Q: The target is the phosphotyrosine protein phosphatase I domain-containing protein from Rubrobacter.

Target sequence: MLFVCRANVCRSPMAEWMFNALAGEVGEGFQAQSAGVAAREGFDMAPRTRDVLHELGYPAGEHRSRSVSGEAFREADVVLTMSRRQSAALAERFGEERKVSTLAEFAGDFAEPDIADPYGMTIFHYRTAARRIDRCVRRVLERLSEGDYPRGD

Starting minibinder: MSEEEEREELEEFLRHLEFIIDDLEEQIQDRETKAVQLVEFVLSSNLSAAEYEEIRRSGERVAASIVRLEAKLAAAKAAREEVRRRLR

Here is the predicted structure of the unmutated complex.
């Protein structure tokens, strides 16, 4: 599982840490990583990202931002982005359209496929993004636990 | 440098410019979305004076960012057109 946003300091680290904490609770072998389509390398998650993870009861350990590499993309079974534009960009770059979708759509929200970037906004905007990502990640884990994966056939 | 090598370098540079342009367009769209969200937040919330000032400062940063990004986008598009001209 690979979560992707733009810079890999807000939305995709939220999803990564939430997913790994929840997957650990159910004892499944699912693991996630995160990256950005235009990330600078080696930065920690944004301070407000860490704050809202803790507010929701999730751990938030060390994070180092990274760009999506070809290796990371190919190794991931499922790639979930924070926007349709990001999904389209990854599909064009790497050509494996079937494993790429937005987090929201994979979680069943086709009416609102994009999760807004809270960077540079207020703590309220970070909380809104975090609560939405939390709901989506819980639904994703539910799908995976039921064996509902994108099919390669 | 051979003519073929020069062409290959220009084509690689063009691909780089296309990535930069796509990234800048996404950043501008993001900032426009944020501007709308700030207005919606003000209209839908009972804000203290301190909260309103934070929103106002955020709006100023968003507006300034759009101006800078649009200048970078225009420059990148001009560079793309020059590279396209040389490849024809």
């Amino acid at each position: 599982m690979l979560f992707v946003c733009r810079a890999n300091v807000c939305r995709s680290p939220m999803a990564e840490w939430m997913f790994n904490a929840l997957a650990g609770e159910v004892g499944e072998g699912f693991q996630a990583q995160s990256a950005g389509v235009a990330a600078r390398e080696g930065f920690d998650m944004a301070p407000r990202t860490r704050d809202v993870l803790h507010e929701l009861g999730y751990p938030a350990g060390e994070h180092r931002s990274r760009s999506v590499s070809g290796e990371a993309f190919r190794e991931a079974d499922v790639v979930l982005t924070m926007s349709r534009r990001q999904s389209a960009a990854l599909a064009e770059r790497f050509g494996e359209e079937r494993k790429v979708s937005t987090l929201a759509e994979f979680a069943g929200d086709f009416a609102e496929p994009d999760i807004a970037d809270p960077y540079g906004m207020t703590i309220f905007h970070y909380r809104t993004a975090a609560r939405r990502i939390d709901r989506c990640v819980r639904r994703v884990l539910e799908r995976l636990s039921e064996g509902d994966y994108p099919r390669g056939d | 440098m051979s003519e073929e090598e020069e062409r290959e370098e220009l084509e690689e540079f063009l691909r780089h410019l296309e990535f930069i342009i796509d990234d800048l367009e996404e950043q501008i769209q993001d900032r426009e979305t944020k501007a709308v969200q700030l207005v919606e937040f003000v209209l839908s919330s009972n804000l203290s004076a301190a909260e309103y000032e934070e929103i106002r400062r955020s709006g100023e940063r968003v507006a300034a960012s759009i101006v800078r990004l649009e200048a970078k986008l225009a420059a990148a598009k001009a560079a793309r057109e020059e590279v396209r001209r040389r490849l024809r």

A: All structures and outcomes here are computed, and none has been confirmed by experiment.

Q: Is this binder improved by K34L+F41Y, both in its first helix?

A: It appears so: predicted binding improves, making this the best design so far. The starting design has no reliable placement on the target, whereas the variant does. Binder L34 nestles against target A116, M121 and H125, with a backbone hydrogen bond to H125, and binder Y41 rests on target F124. Leucine plausibly suits that largely nonpolar patch better than charged lysine, though neither substitution can be credited alone.

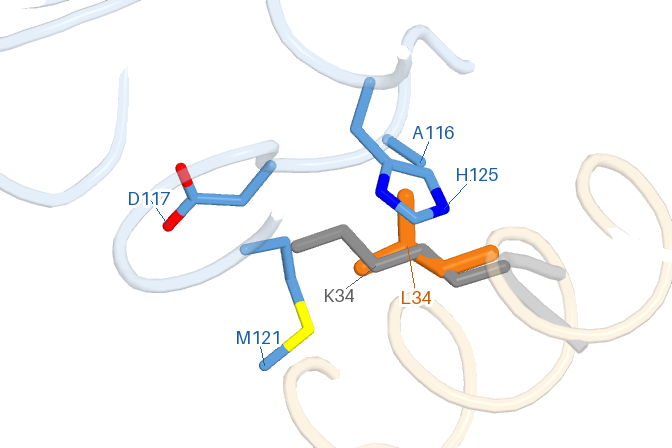
K34L near target A116, D117, M121 and H125, with the old binder laid onto the new pose, the old side chain gray, the new one orange and target residues blue. Throughout, dashed lines are the polar contacts of just the one model drawn; the description keeps to bonds found in a majority of the models.

Q: What is the expected affinity change for D23A+L38Q, in the same helix?

A: None to speak of, so neither substitution is kept. Binder D23 has a salt bridge to target R6, which alanine only grazes. Binder L38 lies against target H125, while glutamine just brushes H125 and F124. Elsewhere, binder E25 and E26 lose their links to target R85 and S83, respectively. However, E26 now pairs with target R6 and binder V62 meets target H125, which may offset the losses.

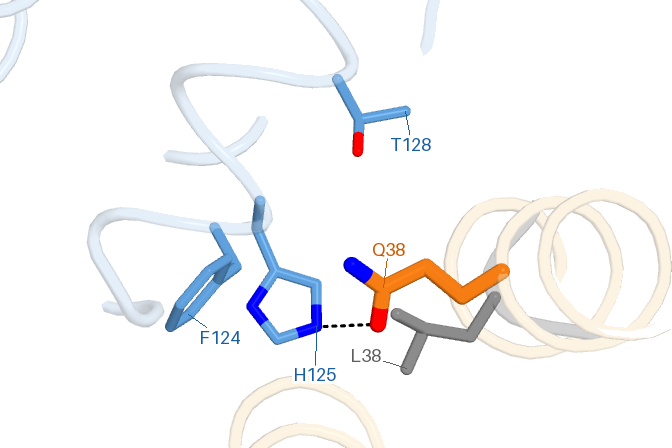
L38Q near target F124, H125 and T128, with the old binder laid onto the new pose.

Q: Should D23Y+E25A go into the affinity-maturation round?

A: No; it seems to undermine predicted binding severely. In the best design so far, these first-helix acids form salt bridges, D23 with target R6 and E25 with target R85. The variant has no dependable docking. Since the previous variant loses both bridges harmlessly, the trouble may be tyrosine's bulk or the removal of two negative charges near arginines.

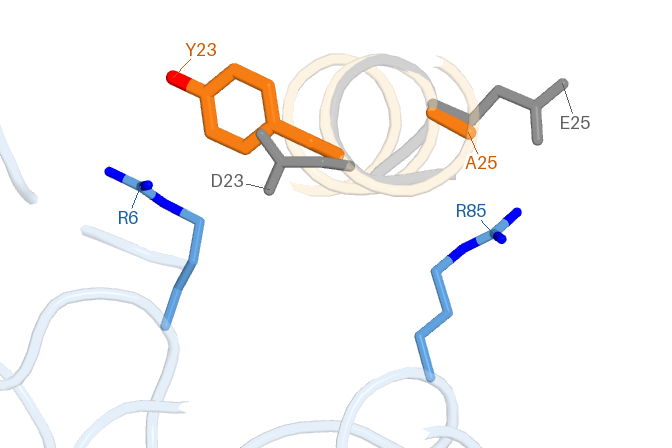
D23Y+E25A beside target R6 and R85.

Q: Is D30E+R31K tolerated without loss of affinity?

A: No, a great deal of predicted affinity is lost. On the first helix, binder D30 contacts target A116 and hydrogen bonds to the backbone of target D117, despite their like charges, while binder R31 leans on target M121. Both substitutions preserve charge, yet the variant finds no convincing fit, suggesting that side-chain length or shape matters at one or both positions.

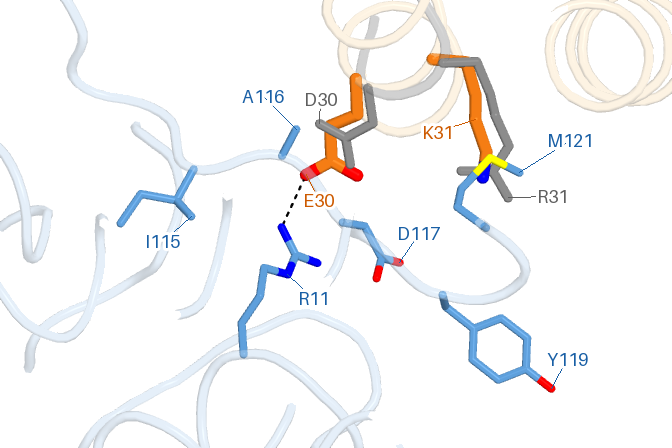
D30E+R31K among target R11, A116, D117, Y119 and M121.

Q: Q37T+Y41L would impair recognition of the target. True?

A: True, recognition is predicted to suffer. Late in the first helix, binder Q37 skims target F124, H125 and T128, and binder Y41 sits against F124. With threonine and leucine there, the placement becomes uncertain. Losing a contact between aromatic rings is one possible cause, and threonine's poorer fit in helices is another.

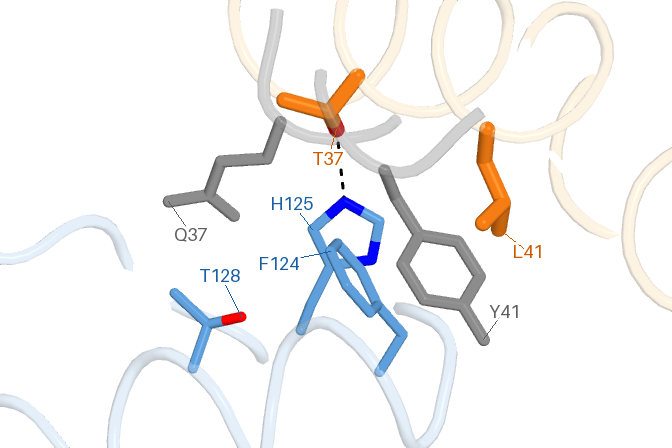
Q37T+Y41L facing target F124, H125 and T128.

Q: Can E26L+D30E out-bind the best design so far?

A: No, it is predicted to fall far short, with no trustworthy bound arrangement. Binder E26, on the first helix, hydrogen bonds to target S83 and Q86 and lies along R85. A leucine side chain cannot make those bonds. Lengthening binder D30 may also disturb its bond to the target backbone, so the blame cannot be divided.

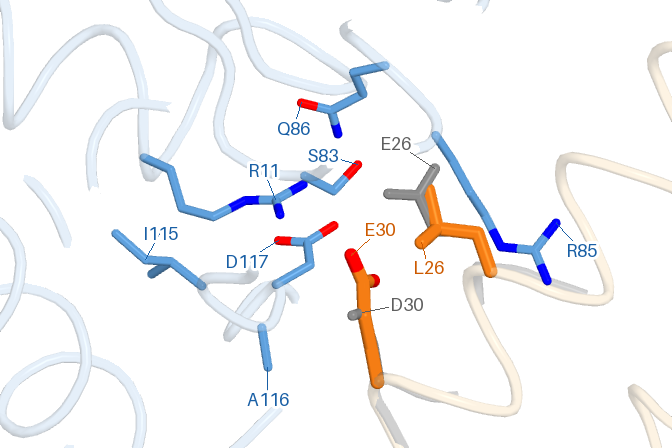
E26L+D30E near target S83, R85, Q86, A116 and D117, with the variant laid onto the earlier design's pose.

Q: Does F19L+R31Q, also in the first helix, improve the binder?

A: It appears not; predicted binding worsens sharply, and no clear binding mode remains. Binder F19 has only glancing contact with target V37 and A38, while binder R31 presses on target M121. Shorter glutamine may cover that methionine less well, although an effect of losing the phenylalanine cannot be excluded.

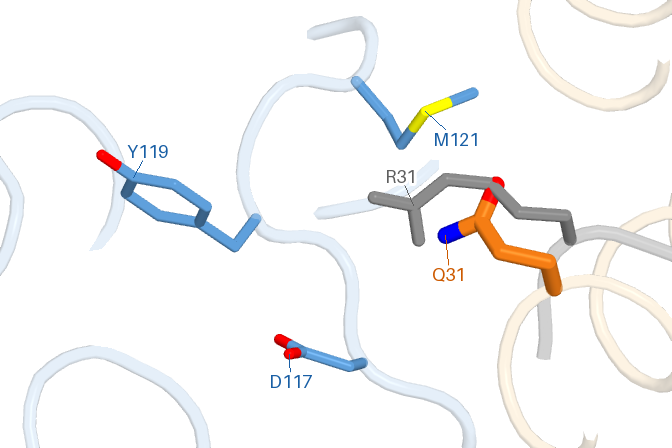
R31Q beside target D117, Y119 and M121.

Q: What affinity change is expected from Q29R+L38F?

A: A decrease. Binder Q29 lies at the fringe of the first helix's contacts, just reaching target R85 and D114, and binder L38 sits against target H125. The variant cannot be placed reliably. A larger, rigid ring might crowd the area around H125, but this pair does not isolate that effect.

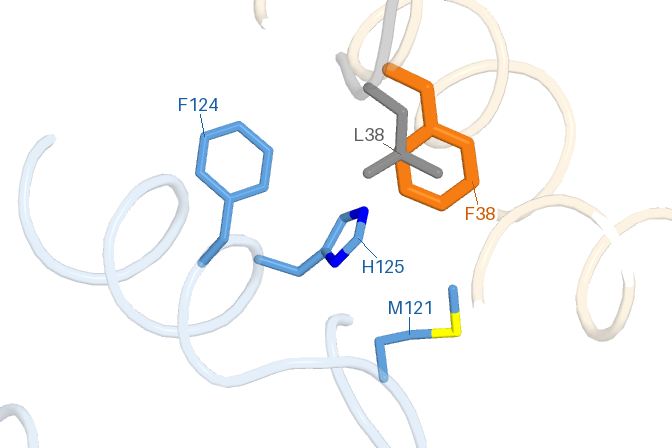
L38F near target M121, F124 and H125.

Q: Does H16E+D22L belong in the affinity-maturation round?

A: Yes; it seems to boost predicted binding, and both first-helix substitutions join K34L+F41Y in the best design so far. Binder position 16 has no lasting target contact as either residue, and D22L trades a salt bridge with target R85 for a faint touch.

Elsewhere, binder R31 gains hydrogen bonds to the backbones of target D117 and Y119, and binder I55 meets target F124. Binder E25 loses its bridge to R85, E26 its bond to target Q86, and Q27 its packing against target R6. The benefit may come from this resettling of the interface, as the local contacts do not explain it.

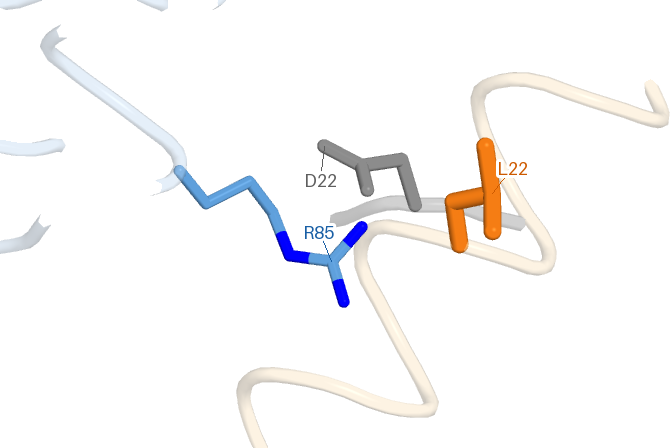
D22L beside target R85.

Q: Can the binder take D30E+R61Q without losing affinity?

A: No, predicted affinity drops. Binder E30 still touches target A116 and gains salt bridges to target R6 and R11, but it loses aspartate's hydrogen bond to the target D117 backbone and lies near that residue's negative charge. On the second helix, R61Q keeps contact with target G120 and M121 while removing a positive charge near target R48. Binder Q27 also regains its packing against R6.

Much of that looks favorable, so the backbone bond may be worth more than the new bridges. Every variant containing D30E fares worse, though it never appears alone.

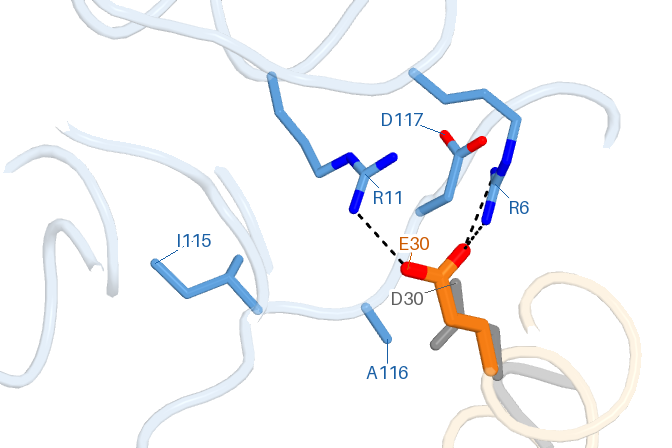
D30E among target R6, R11, I115, A116 and D117.

Q: Is it true that Q27A+Y41L would impair recognition?

A: True, and the predicted damage is large, leaving no dependable docking. On the first helix, binder Q27 only grazes target R6, whereas Y41 rests on target F124. Both variants containing Y41L do worse, which hints that leucine cannot replace the aromatic ring, although each also changes a glutamine.

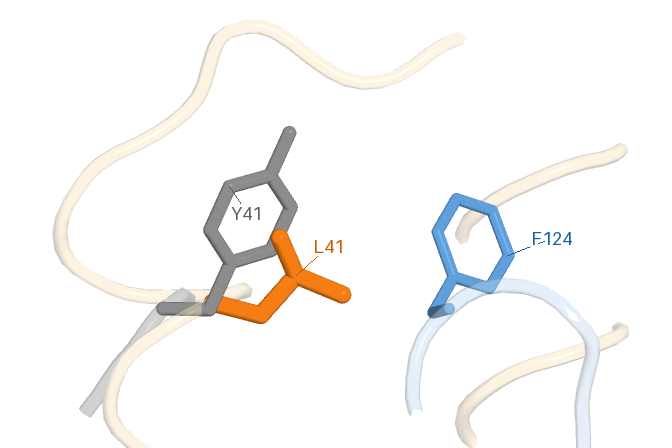
Y41L next to target F124.

Q: Can Q29R+I66K, with one substitution in each helix, out-bind the best design so far?

A: Yes, by a wide predicted margin, and both are carried forward. The contacts do not explain it: neither position engages the target consistently before or after, and binder R31 even loses its bonds to the target D117 and Y119 backbones. An effect on the binder's own fold or charge balance is conceivable. Q29R also appears in the unfavorable pair with L38F, so it is no guarantee of improvement.

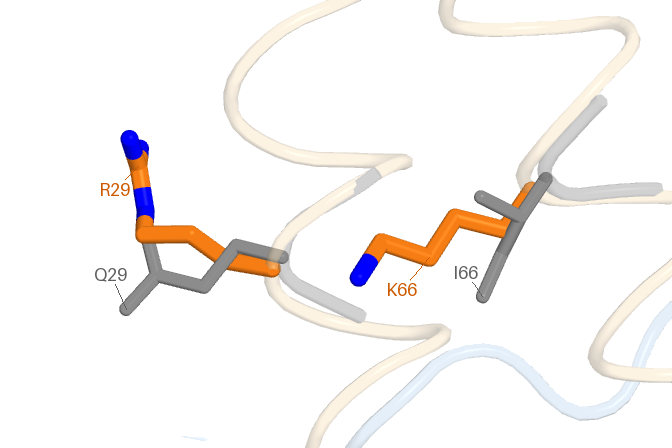
Q29R+I66K on the binder, with no target residue close enough to be drawn.

Q: Is the binder improved by L43G+S58L?

A: It appears not; modelled binding is much worse and the placement becomes unreliable. Binder S58, on the second helix, touches and hydrogen bonds to target T122, and leucine replaces its hydroxyl with nonpolar bulk. Binder L43 has no persistent target contact, but flexible glycine could destabilize the end of the first helix. Either could account for the loss.

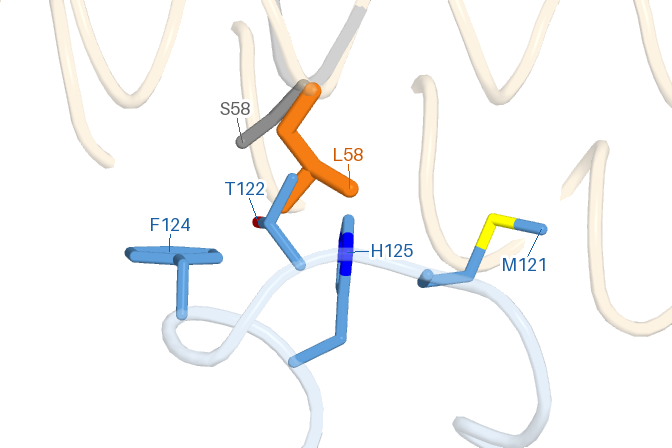
S58L near target M121, T122, F124 and H125, with the variant laid onto the earlier design's pose.

Q: How is affinity expected to change with E6R+E60R?

A: Hardly at all, so the best design so far stands. Binder positions 6 and 60, in the first and second helices, make no sustained contact with the target as either glutamate or arginine. That probably explains why reversing both charges is tolerated.

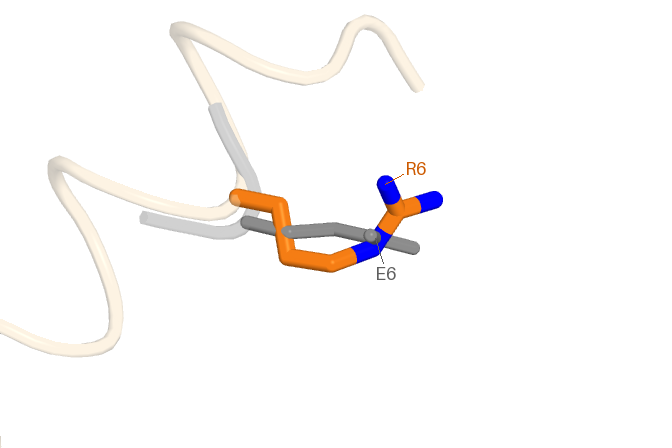
E6R on the binder, with no target residue near enough to be shown.

Q: Should E26V+Q37F be taken into affinity maturation?

A: No; it is predicted to weaken binding greatly, with no credible bound arrangement. On the first helix, binder E26 hydrogen bonds to target S83 and forms a salt bridge with target R85, while binder Q37 lies against target T128. Valine can make neither polar interaction, echoing the variant with E26L, though phenylalanine may also be too bulky beside T128.

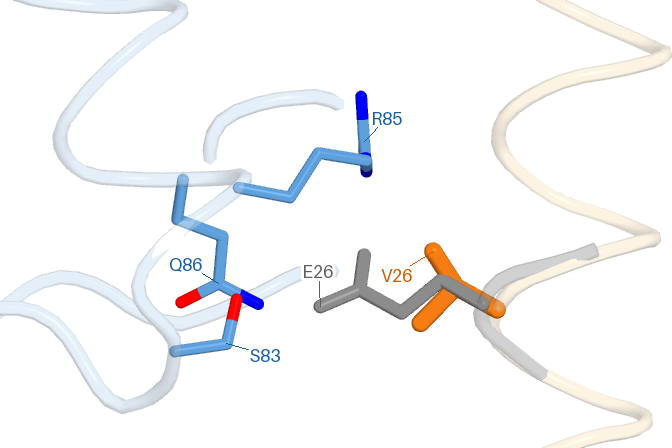
E26V near target S83, R85 and Q86, with the variant laid onto the earlier design's pose.

Q: Is L22V+L34T tolerated with affinity intact?

A: No, computed affinity falls steeply, and the docking is no longer clear. Binder L22 only brushes target R85, but L34 fits against target A116, M121 and H125. Smaller, more polar threonine probably fills that patch poorly. Both new side chains also branch close to the backbone, which may weaken the first helix.

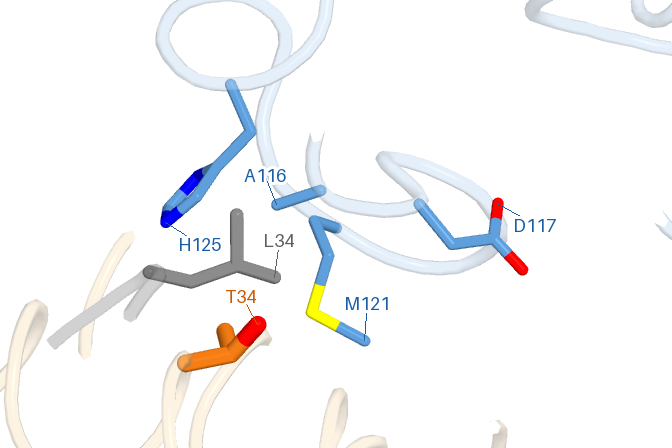
L34T among target A116, D117, M121 and H125.

Q: D30F+L34Q would impair recognition of the target. True?

A: True, predicted recognition is badly impaired, and the variant has no reliable placement. Phenylalanine cannot reproduce the side-chain hydrogen bonding of binder D30, whose partner is the target D117 backbone. One helical turn along, glutamine puts a polar amide where binder L34 meets target A116 and M121. Either change could be responsible.

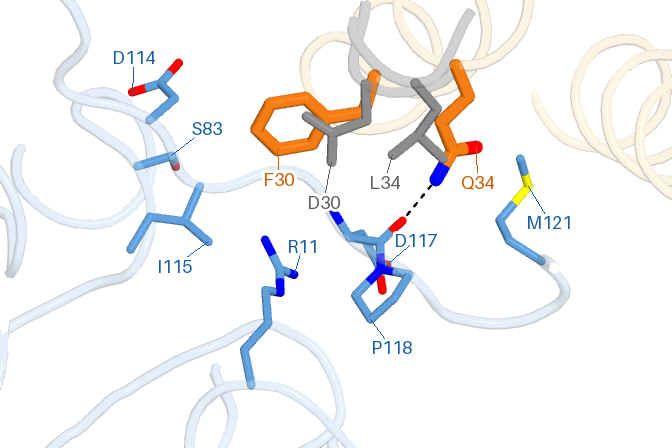
D30F+L34Q near target R11, S83, I115, D117 and M121.

Q: Which design is best overall?

A: The one carrying H16E+D22L+Q29R+K34L+F41Y+I66K. It is predicted to bind far better than the starting design, through a confidently modelled interface.

Final sequence: MSEEEEREELEEFLRELEFIILDLEEQIRDRETLAVQLVEYVLSSNLSAAEYEEIRRSGERVAASKVRLEAKLAAAKAAREEVRRRLR

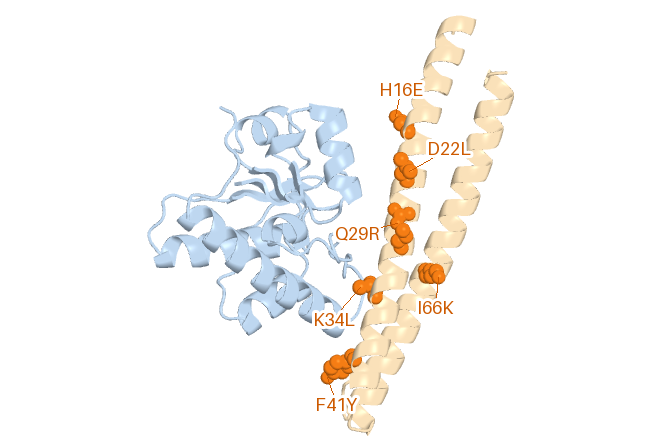
The whole final complex, with the target pale blue, the binder pale orange and side chains that differ from the start as orange spheres.

Q: What does this target want from a binder?

A: The predictions favor a first helix with an acidic stretch followed by a largely nonpolar one. Binder D23 pairs with target R6 and R85, E26 engages target S83 and R85, and short D30 reaches the target D117 backbone. Further along, binder L34, L38 and aromatic Y41 cover the patch formed by target A116, M121, F124 and H125, flanked by binder R31, T33 and Q37.

From the second helix, binder I55 and V62 add nonpolar contacts with target F124 and M121, binder R61 lies across target M121 and T122, and small, polar S58 hydrogen bonds to T122. The predictions also favor binder E16 with L22, and R29 with K66, although these make little or no direct contact.

Because the substitutions come in pairs, lessons about single positions remain inferences. The predictions argue against nonpolar residues at binder position 26, anything larger than aspartate at 30, polar residues at 34, replacing arginine at 31, losing the ring at 41, and added bulk at 23, 38 or 58. They also caution against giving up a well-placed backbone hydrogen bond just to gain salt bridges.